# Reading a minibinder's interface with a polyketide cyclase

The starting design is a 63-residue, three-helix minibinder that lays its second and third helices against a polyketide cyclase from the Terrabacteria group.

Target sequence: MSMITISIKISLPKEEVWKQIADIESHTSWMADAETITITSEKNQGVGTTFDCETKVGPFRLTDRMEITDWQENLVMGVAHSGVVTGRGHFTLESIGDSETLFSWEETLRFPWWMGGPVGALFARPVLKAIWKRNLKRLKNILEE

Starting binder: SAFEVLLELIKQYGANPYGAIMIIHLMLRLYREGKLSAKEVVKLYKEILKVIEEEDEKDEKNQ

Modelled complex:
């Protein structure tokens, strides 16, 4: 298992940041590697919401099944996912001033043994942080426009 | 060559998290099998980071 944490400052109150991330289908606008998100549950917010996230890697189409496991409005969104790599993640929002939010993305991943397990995860960690930092920059840009 | 194939995969998929994970695994496997040198592994790893940086720069220019 491997834990990755990355953060970015967004020049908006946390309530405005939450409005964007609470719209689960809109995550495709800032997660450049997510092509489609399809809500599969009857509800589209809150604990128990499920959705499929689809991406392509060349000729391969990969689908992650996701479930919201924690939902504290304006504070925390927890997600469990399974696919090629199984994981749990949390978005957390923290006010760092009247008009500024620290958005954090924490992810714990379990790699299958054929992908190197913990050793493979160790080498992948800096690369994944770079990819996810780029995603957070996109989110910041969308919100601050 | 193994090096050239991996370099092409990095150009196409290195900024995708699933692509990057699979490339890193394949790179380490080929190193253990003696099909890549340590020098080649280091070059490939740096290329992954470069591809991500290039995508980041494109995003900044489009903003």

Binder helix 2 covers hydrophobic target residues, including M115, F123 and L128. Helix 3 runs from target V127 toward the basic target residues R134, K137 and R138, while helix 1 and the following loop touch the target around T55 and V57.

All structures and outcomes here are computed, and none has been checked by experiment. Each variant is compared with the reference, the best design so far. Mutations are in the binder, and target residues are labelled as such.

## E55Q and D56A

Problem: What happens when E55Q and D56A remove two acids from helix 3?

Solution: The modelled interface improves, and this variant becomes the reference. Salt bridges to target R134 and K137 disappear, leaving both new residues against target R134. These contacts do not explain the gain.

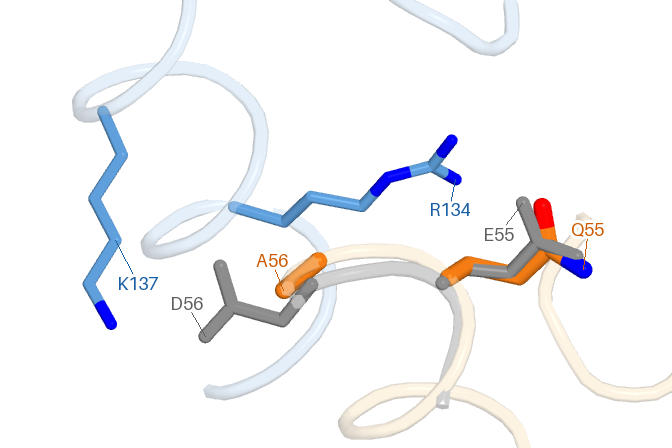
E55Q and D56A beside target R134 and K137, with old side chains gray, new ones orange and target residues blue. Throughout, dashed lines are the polar contacts of just the one model drawn; the discussion ignores those that don't recur across predictions.

## Y13M and N16D

Problem: How do Y13M in helix 1 and N16D in the adjoining loop fare?

Solution: They are predicted to be strongly deleterious. Y13 rests on target V57 and G58, and N16 hydrogen-bonds to target T55. The variant cannot be placed reliably, so its contacts are unknown.

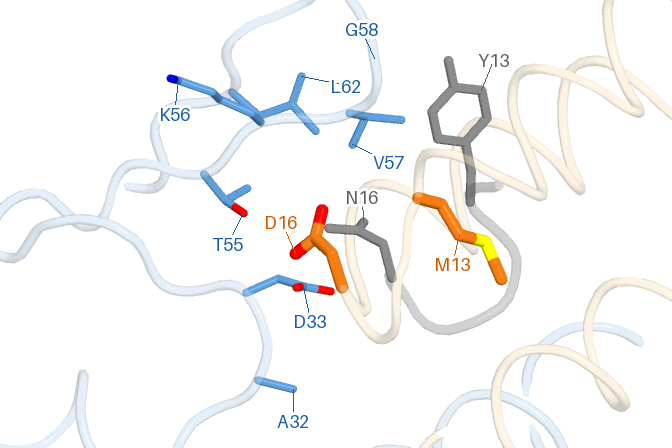
Y13M and N16D near target T55, V57 and G58.

## P17L and D59H

Problem: What follows from P17L in helix 2 with D59H in helix 3?

Solution: The modelled interface deteriorates sharply. L17 keeps proline's contact with target I131 and adds target W132, but H59 loses the salt bridges to target R134 and R138. The lost charge pairing may outweigh the added packing.

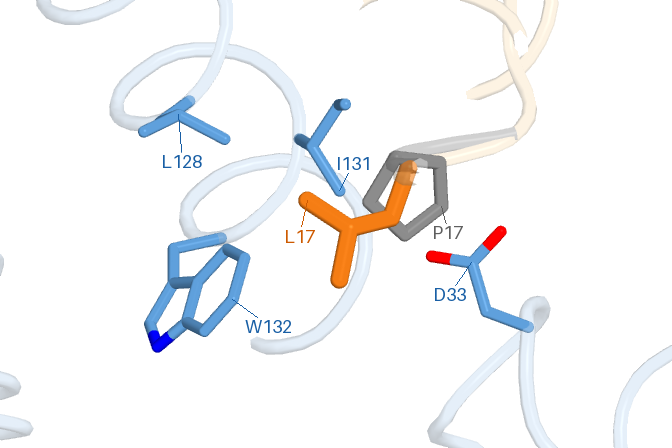
P17L near target D33, I131 and W132.

## P17R and Q55E

Problem: Suppose P17R introduces a positive charge while Q55E restores an acid?

Solution: The pair is expected to enhance affinity and is carried forward. R17 forms a salt bridge and a backbone hydrogen bond with target D33, where proline only packed. E55 regains its bridge to target R134. Either pairing could contribute.

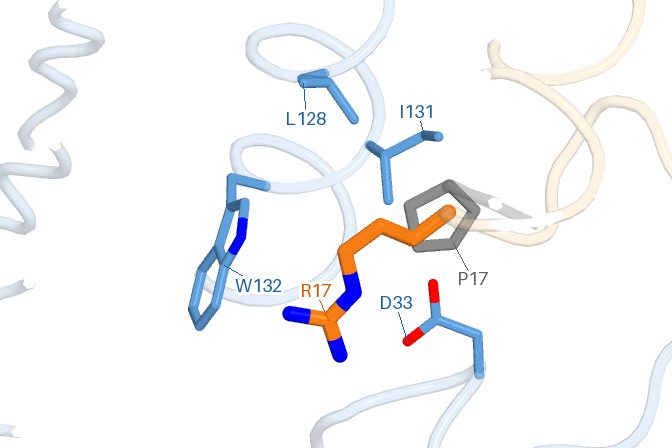
P17R beside target D33, I131 and W132.

## Y18R and L28Q

Problem: How does helix 2 respond to Y18R and L28Q?

Solution: Binding is predicted to be impaired. R18 bridges to target D33 and D64 but loses tyrosine's packing on target L62, and Q28 leaves target F123 for target M115 and G116. The binder shifts, and I24 loses target F123 and A124, suggesting that the new bridges cannot replace hydrophobic packing.

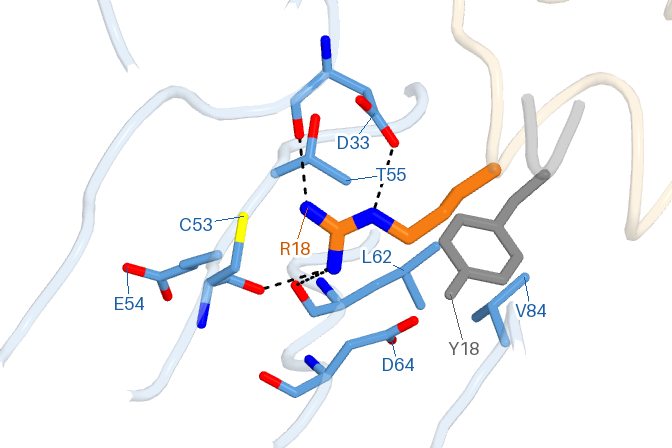
Y18R among target D33, T55, L62 and D64.

## V41M

Problem: Does the longer side chain of V41M matter in helix 3?

Solution: The mutation is predicted to be neutral and is not kept. Neither residue makes lasting contact with the target.

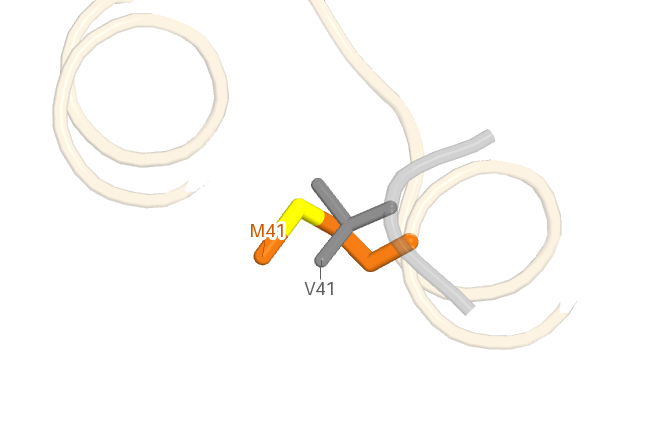
V41M, with no target residue close enough to draw.

## A56W and D59Q

Problem: What do A56W and D59Q do late in helix 3?

Solution: They are expected to reduce affinity greatly. W56 extends alanine's packing from target R134 to target K137 and R138, but Q59 replaces two salt bridges with a hydrogen bond to target R138. This basic patch may need the acid more than the bulk.

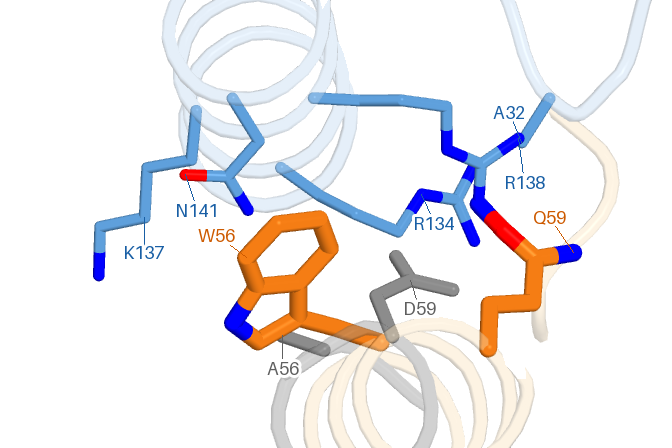
A56W and D59Q facing target R134, K137 and R138.

## A56E and D59E

Problem: What if A56E and D59E put glutamate at both positions?

Solution: The modelled interface deteriorates. E56 gains bridges to target K133 and K137, while the longer E59 keeps target R138 but loses target R134. N16 also loses its bond to target T55. Placement of charge seems to matter more than amount.

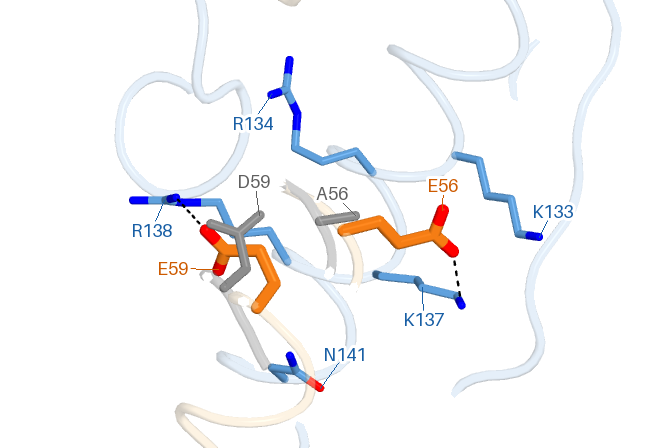
A56E and D59E near target K133, R134, K137 and R138.

## I21L and L49V

Problem: How do two conservative mutations, I21L in helix 2 and L49V in helix 3, turn out?

Solution: Together they are predicted to be deleterious. L21 retains target F111, M115 and L128, whereas the shorter V49 only grazes target V127, and I24 loses target F123. Looser packing is a plausible cause.

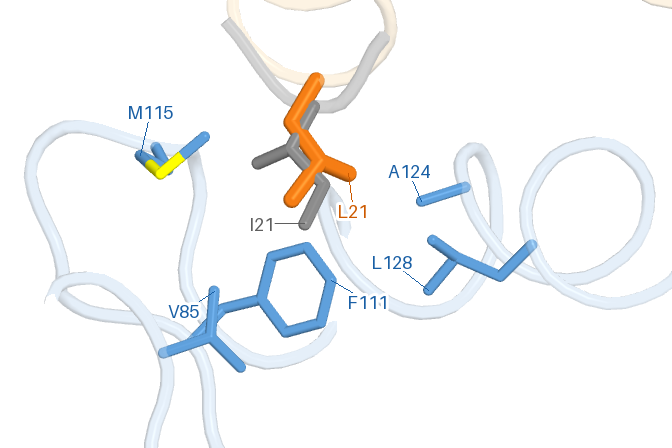
I21L among target F111, M115 and L128.

## L49Y

Problem: What does an aromatic ring, through L49Y, do in helix 3?

Solution: It is predicted to impair binding. Y49 keeps leucine's contact with target V127 and adds target P126 and A130, so the contacts offer no clear explanation.

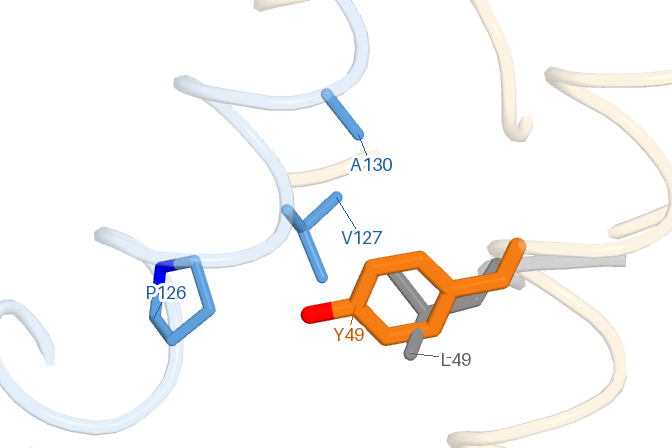
L49Y beside target P126, V127 and A130.

## A15I and N16S

Problem: How does the loop before helix 2 take A15I and N16S?

Solution: The modelled interface deteriorates markedly. Position 15 hardly engages the target either way. S16 gives up asparagine's hydrogen bonds to target T55 and the target K56 backbone, perhaps because serine is too short.

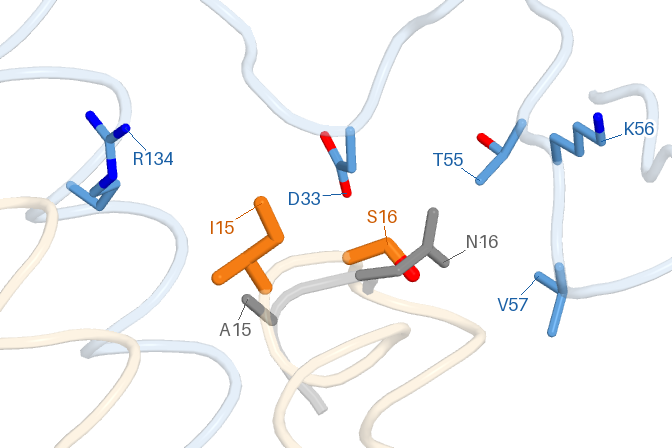
A15I and N16S near target D33, T55 and K56.

## N16W and R17N

Problem: What comes of N16W and R17N, where the loop enters helix 2?

Solution: Affinity is expected to fall. W16 lies against target A32 and D33 without asparagine's hydrogen bonds. N17 hydrogen-bonds to target D33 and W132 but cannot form arginine's salt bridge. Either loss could matter.

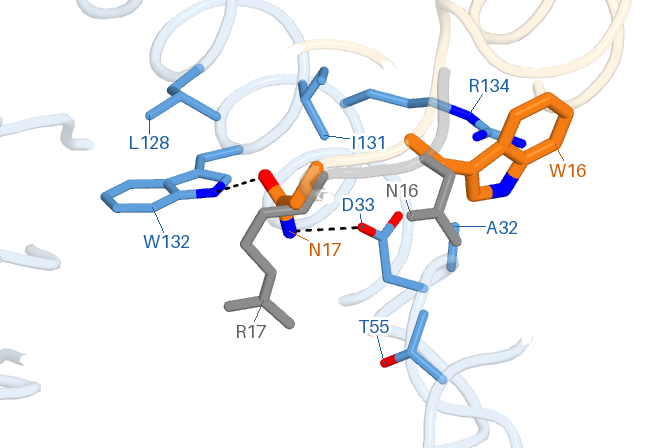
N16W and R17N beside target A32, D33 and W132.

## R17K and M22I

Problem: Where do R17K and M22I, both in helix 2, leave the design?

Solution: The modelled interface is about as good as before, and the reference stands. K17 bridges to target D64 instead of target D33, while I22 loses methionine's contact with target L62. Lysine may be an adequate substitute between these acids.

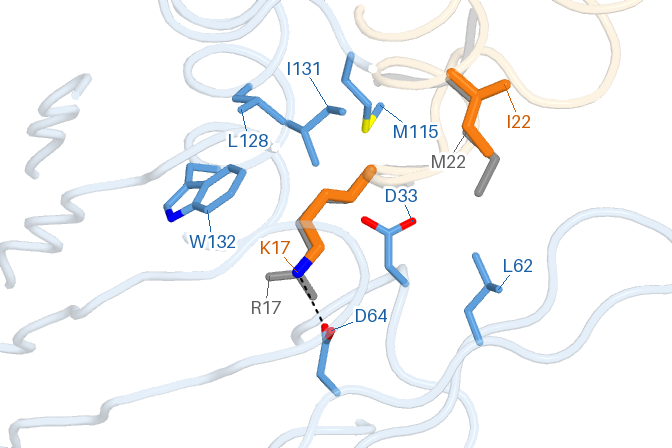
R17K and M22I with target D33, L62 and D64.

## R17N and H25M

Problem: What about R17N with H25M, farther along helix 2?

Solution: This combination is predicted to be deleterious. N17 again trades a salt bridge for hydrogen bonds. M25 still touches target M115 but lacks histidine's bond to the target W114 backbone, and N16 loses target T55. These polar losses cannot be ranked separately.

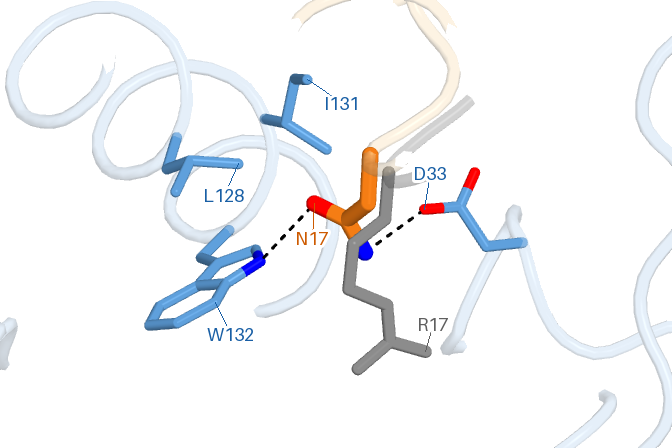
R17N near target D33 and W132.

## I21L

Problem: What does I21L do by itself?

Solution: It is predicted to be beneficial and joins the reference. Leucine touches the same target F111, M115 and L128, while R17 gains packing on target D33 and H25 moves from target M115 to target W114. Leucine's branching may fit better. The earlier loss with I21L and L49V now points to L49V.

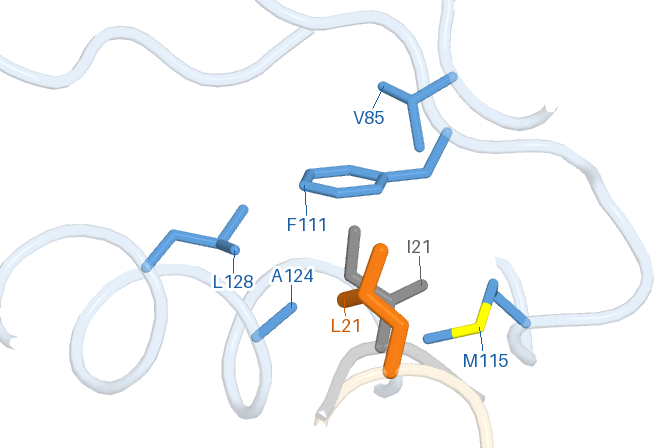
I21L surrounded by target F111, M115 and L128.

## I52M

Problem: How does I52M, which removes a branch in helix 3, fare?

Solution: A large drop in affinity is expected. M52 keeps target I131 but exchanges target A130 for target V127. The more rigid isoleucine may suit this helical surface better.

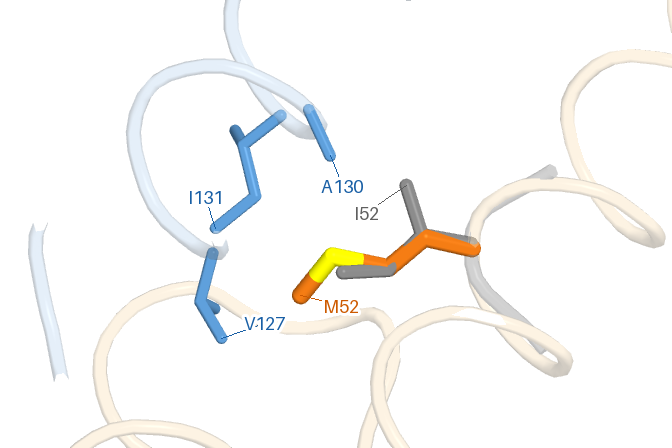
I52M against target V127, A130 and I131.

## I24N and M27D

Problem: What happens when I24N and M27D make helix 2 more polar?

Solution: They are predicted to impair binding severely. I24 packs against target F123, A124 and V127, and M27 against target F123. N24 merely brushes the surface and D27 disengages, consistent with a patch that offers polar groups little.

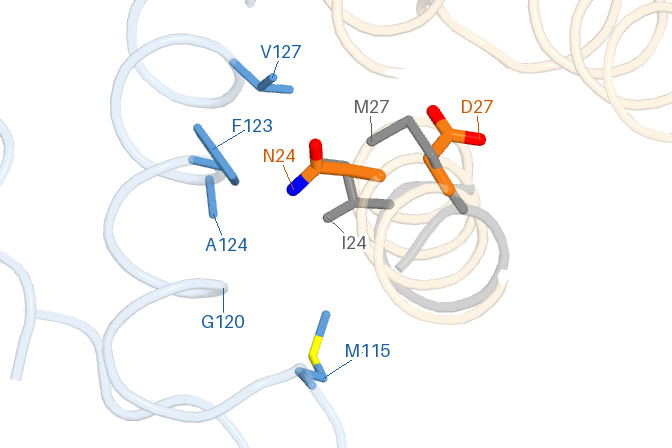
I24N and M27D near target F123, A124 and V127.

## H25L and I52M

Problem: What results when H25L in helix 2 accompanies I52M?

Solution: The modelled interface deteriorates greatly. L25 touches target W114 and M115 but loses the backbone hydrogen bond, M52 adds target V127, and R17 loses its bridges to target D33 and D64. Since I52M alone is costly, the share of H25L is unclear.

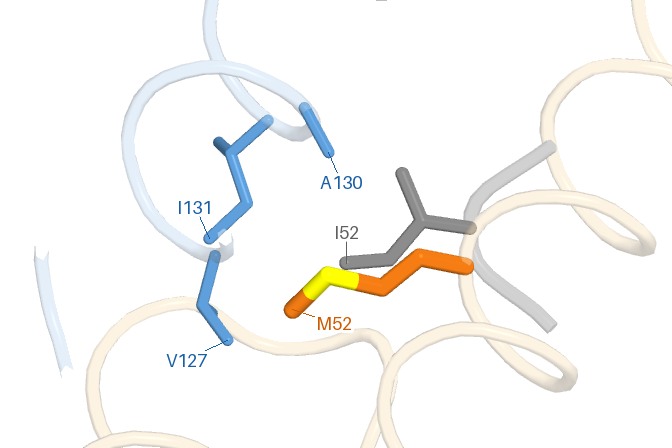
I52M beside target V127, A130 and I131.

## L21I and E60D

Problem: How does reverting with L21I combine with E60D, late in helix 3?

Solution: The pair is expected to reduce affinity. I21 adds target V85, and D60 bridges to target K137, which glutamate scarcely reaches. H25 loses its packing on target W114. The isolated I21L result suggests that the reversal is responsible.

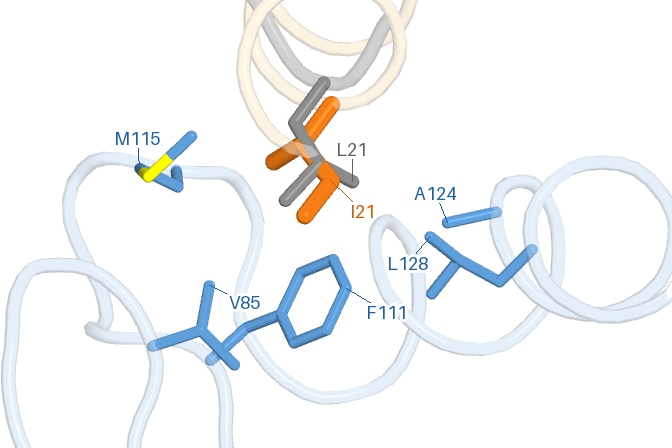
L21I among target V85, F111, M115 and L128.

## What this target wants

The best design carries P17R, I21L and D56A. Its interface is confidently modelled and is predicted to be far better than the starting one.

Final binder: SAFEVLLELIKQYGANRYGALMIIHLMLRLYREGKLSAKEVVKLYKEILKVIEEEAEKDEKNQ

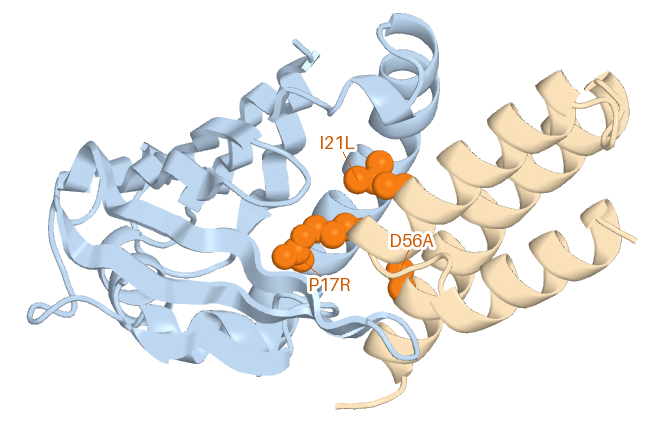
The final complex, with the target pale blue, the binder pale orange and side chains that differ from the start as orange spheres.

The predictions favor a hydrophobic center with specific shapes: leucine at 21 against target F111, M115 and L128, nonpolar residues at 24, 27 and 28 around target F123, leucine at 49 on target V127, and isoleucine at 52 on target A130 and I131. Single mutations support the choices at 21, 49 and 52, while the other preferences are inferred from pairs.

Around that center, they favor keeping Y13 and the hydrogen bonds of N16, Y18 and H25, with a positive residue at 17 near target D33 and D64, alanine at 56, and aspartate at 59 bridging target R134 and R138. They disfavor polar groups on the hydrophobic patch, methionine at 52, and bulk or charge added at the expense of existing bonds.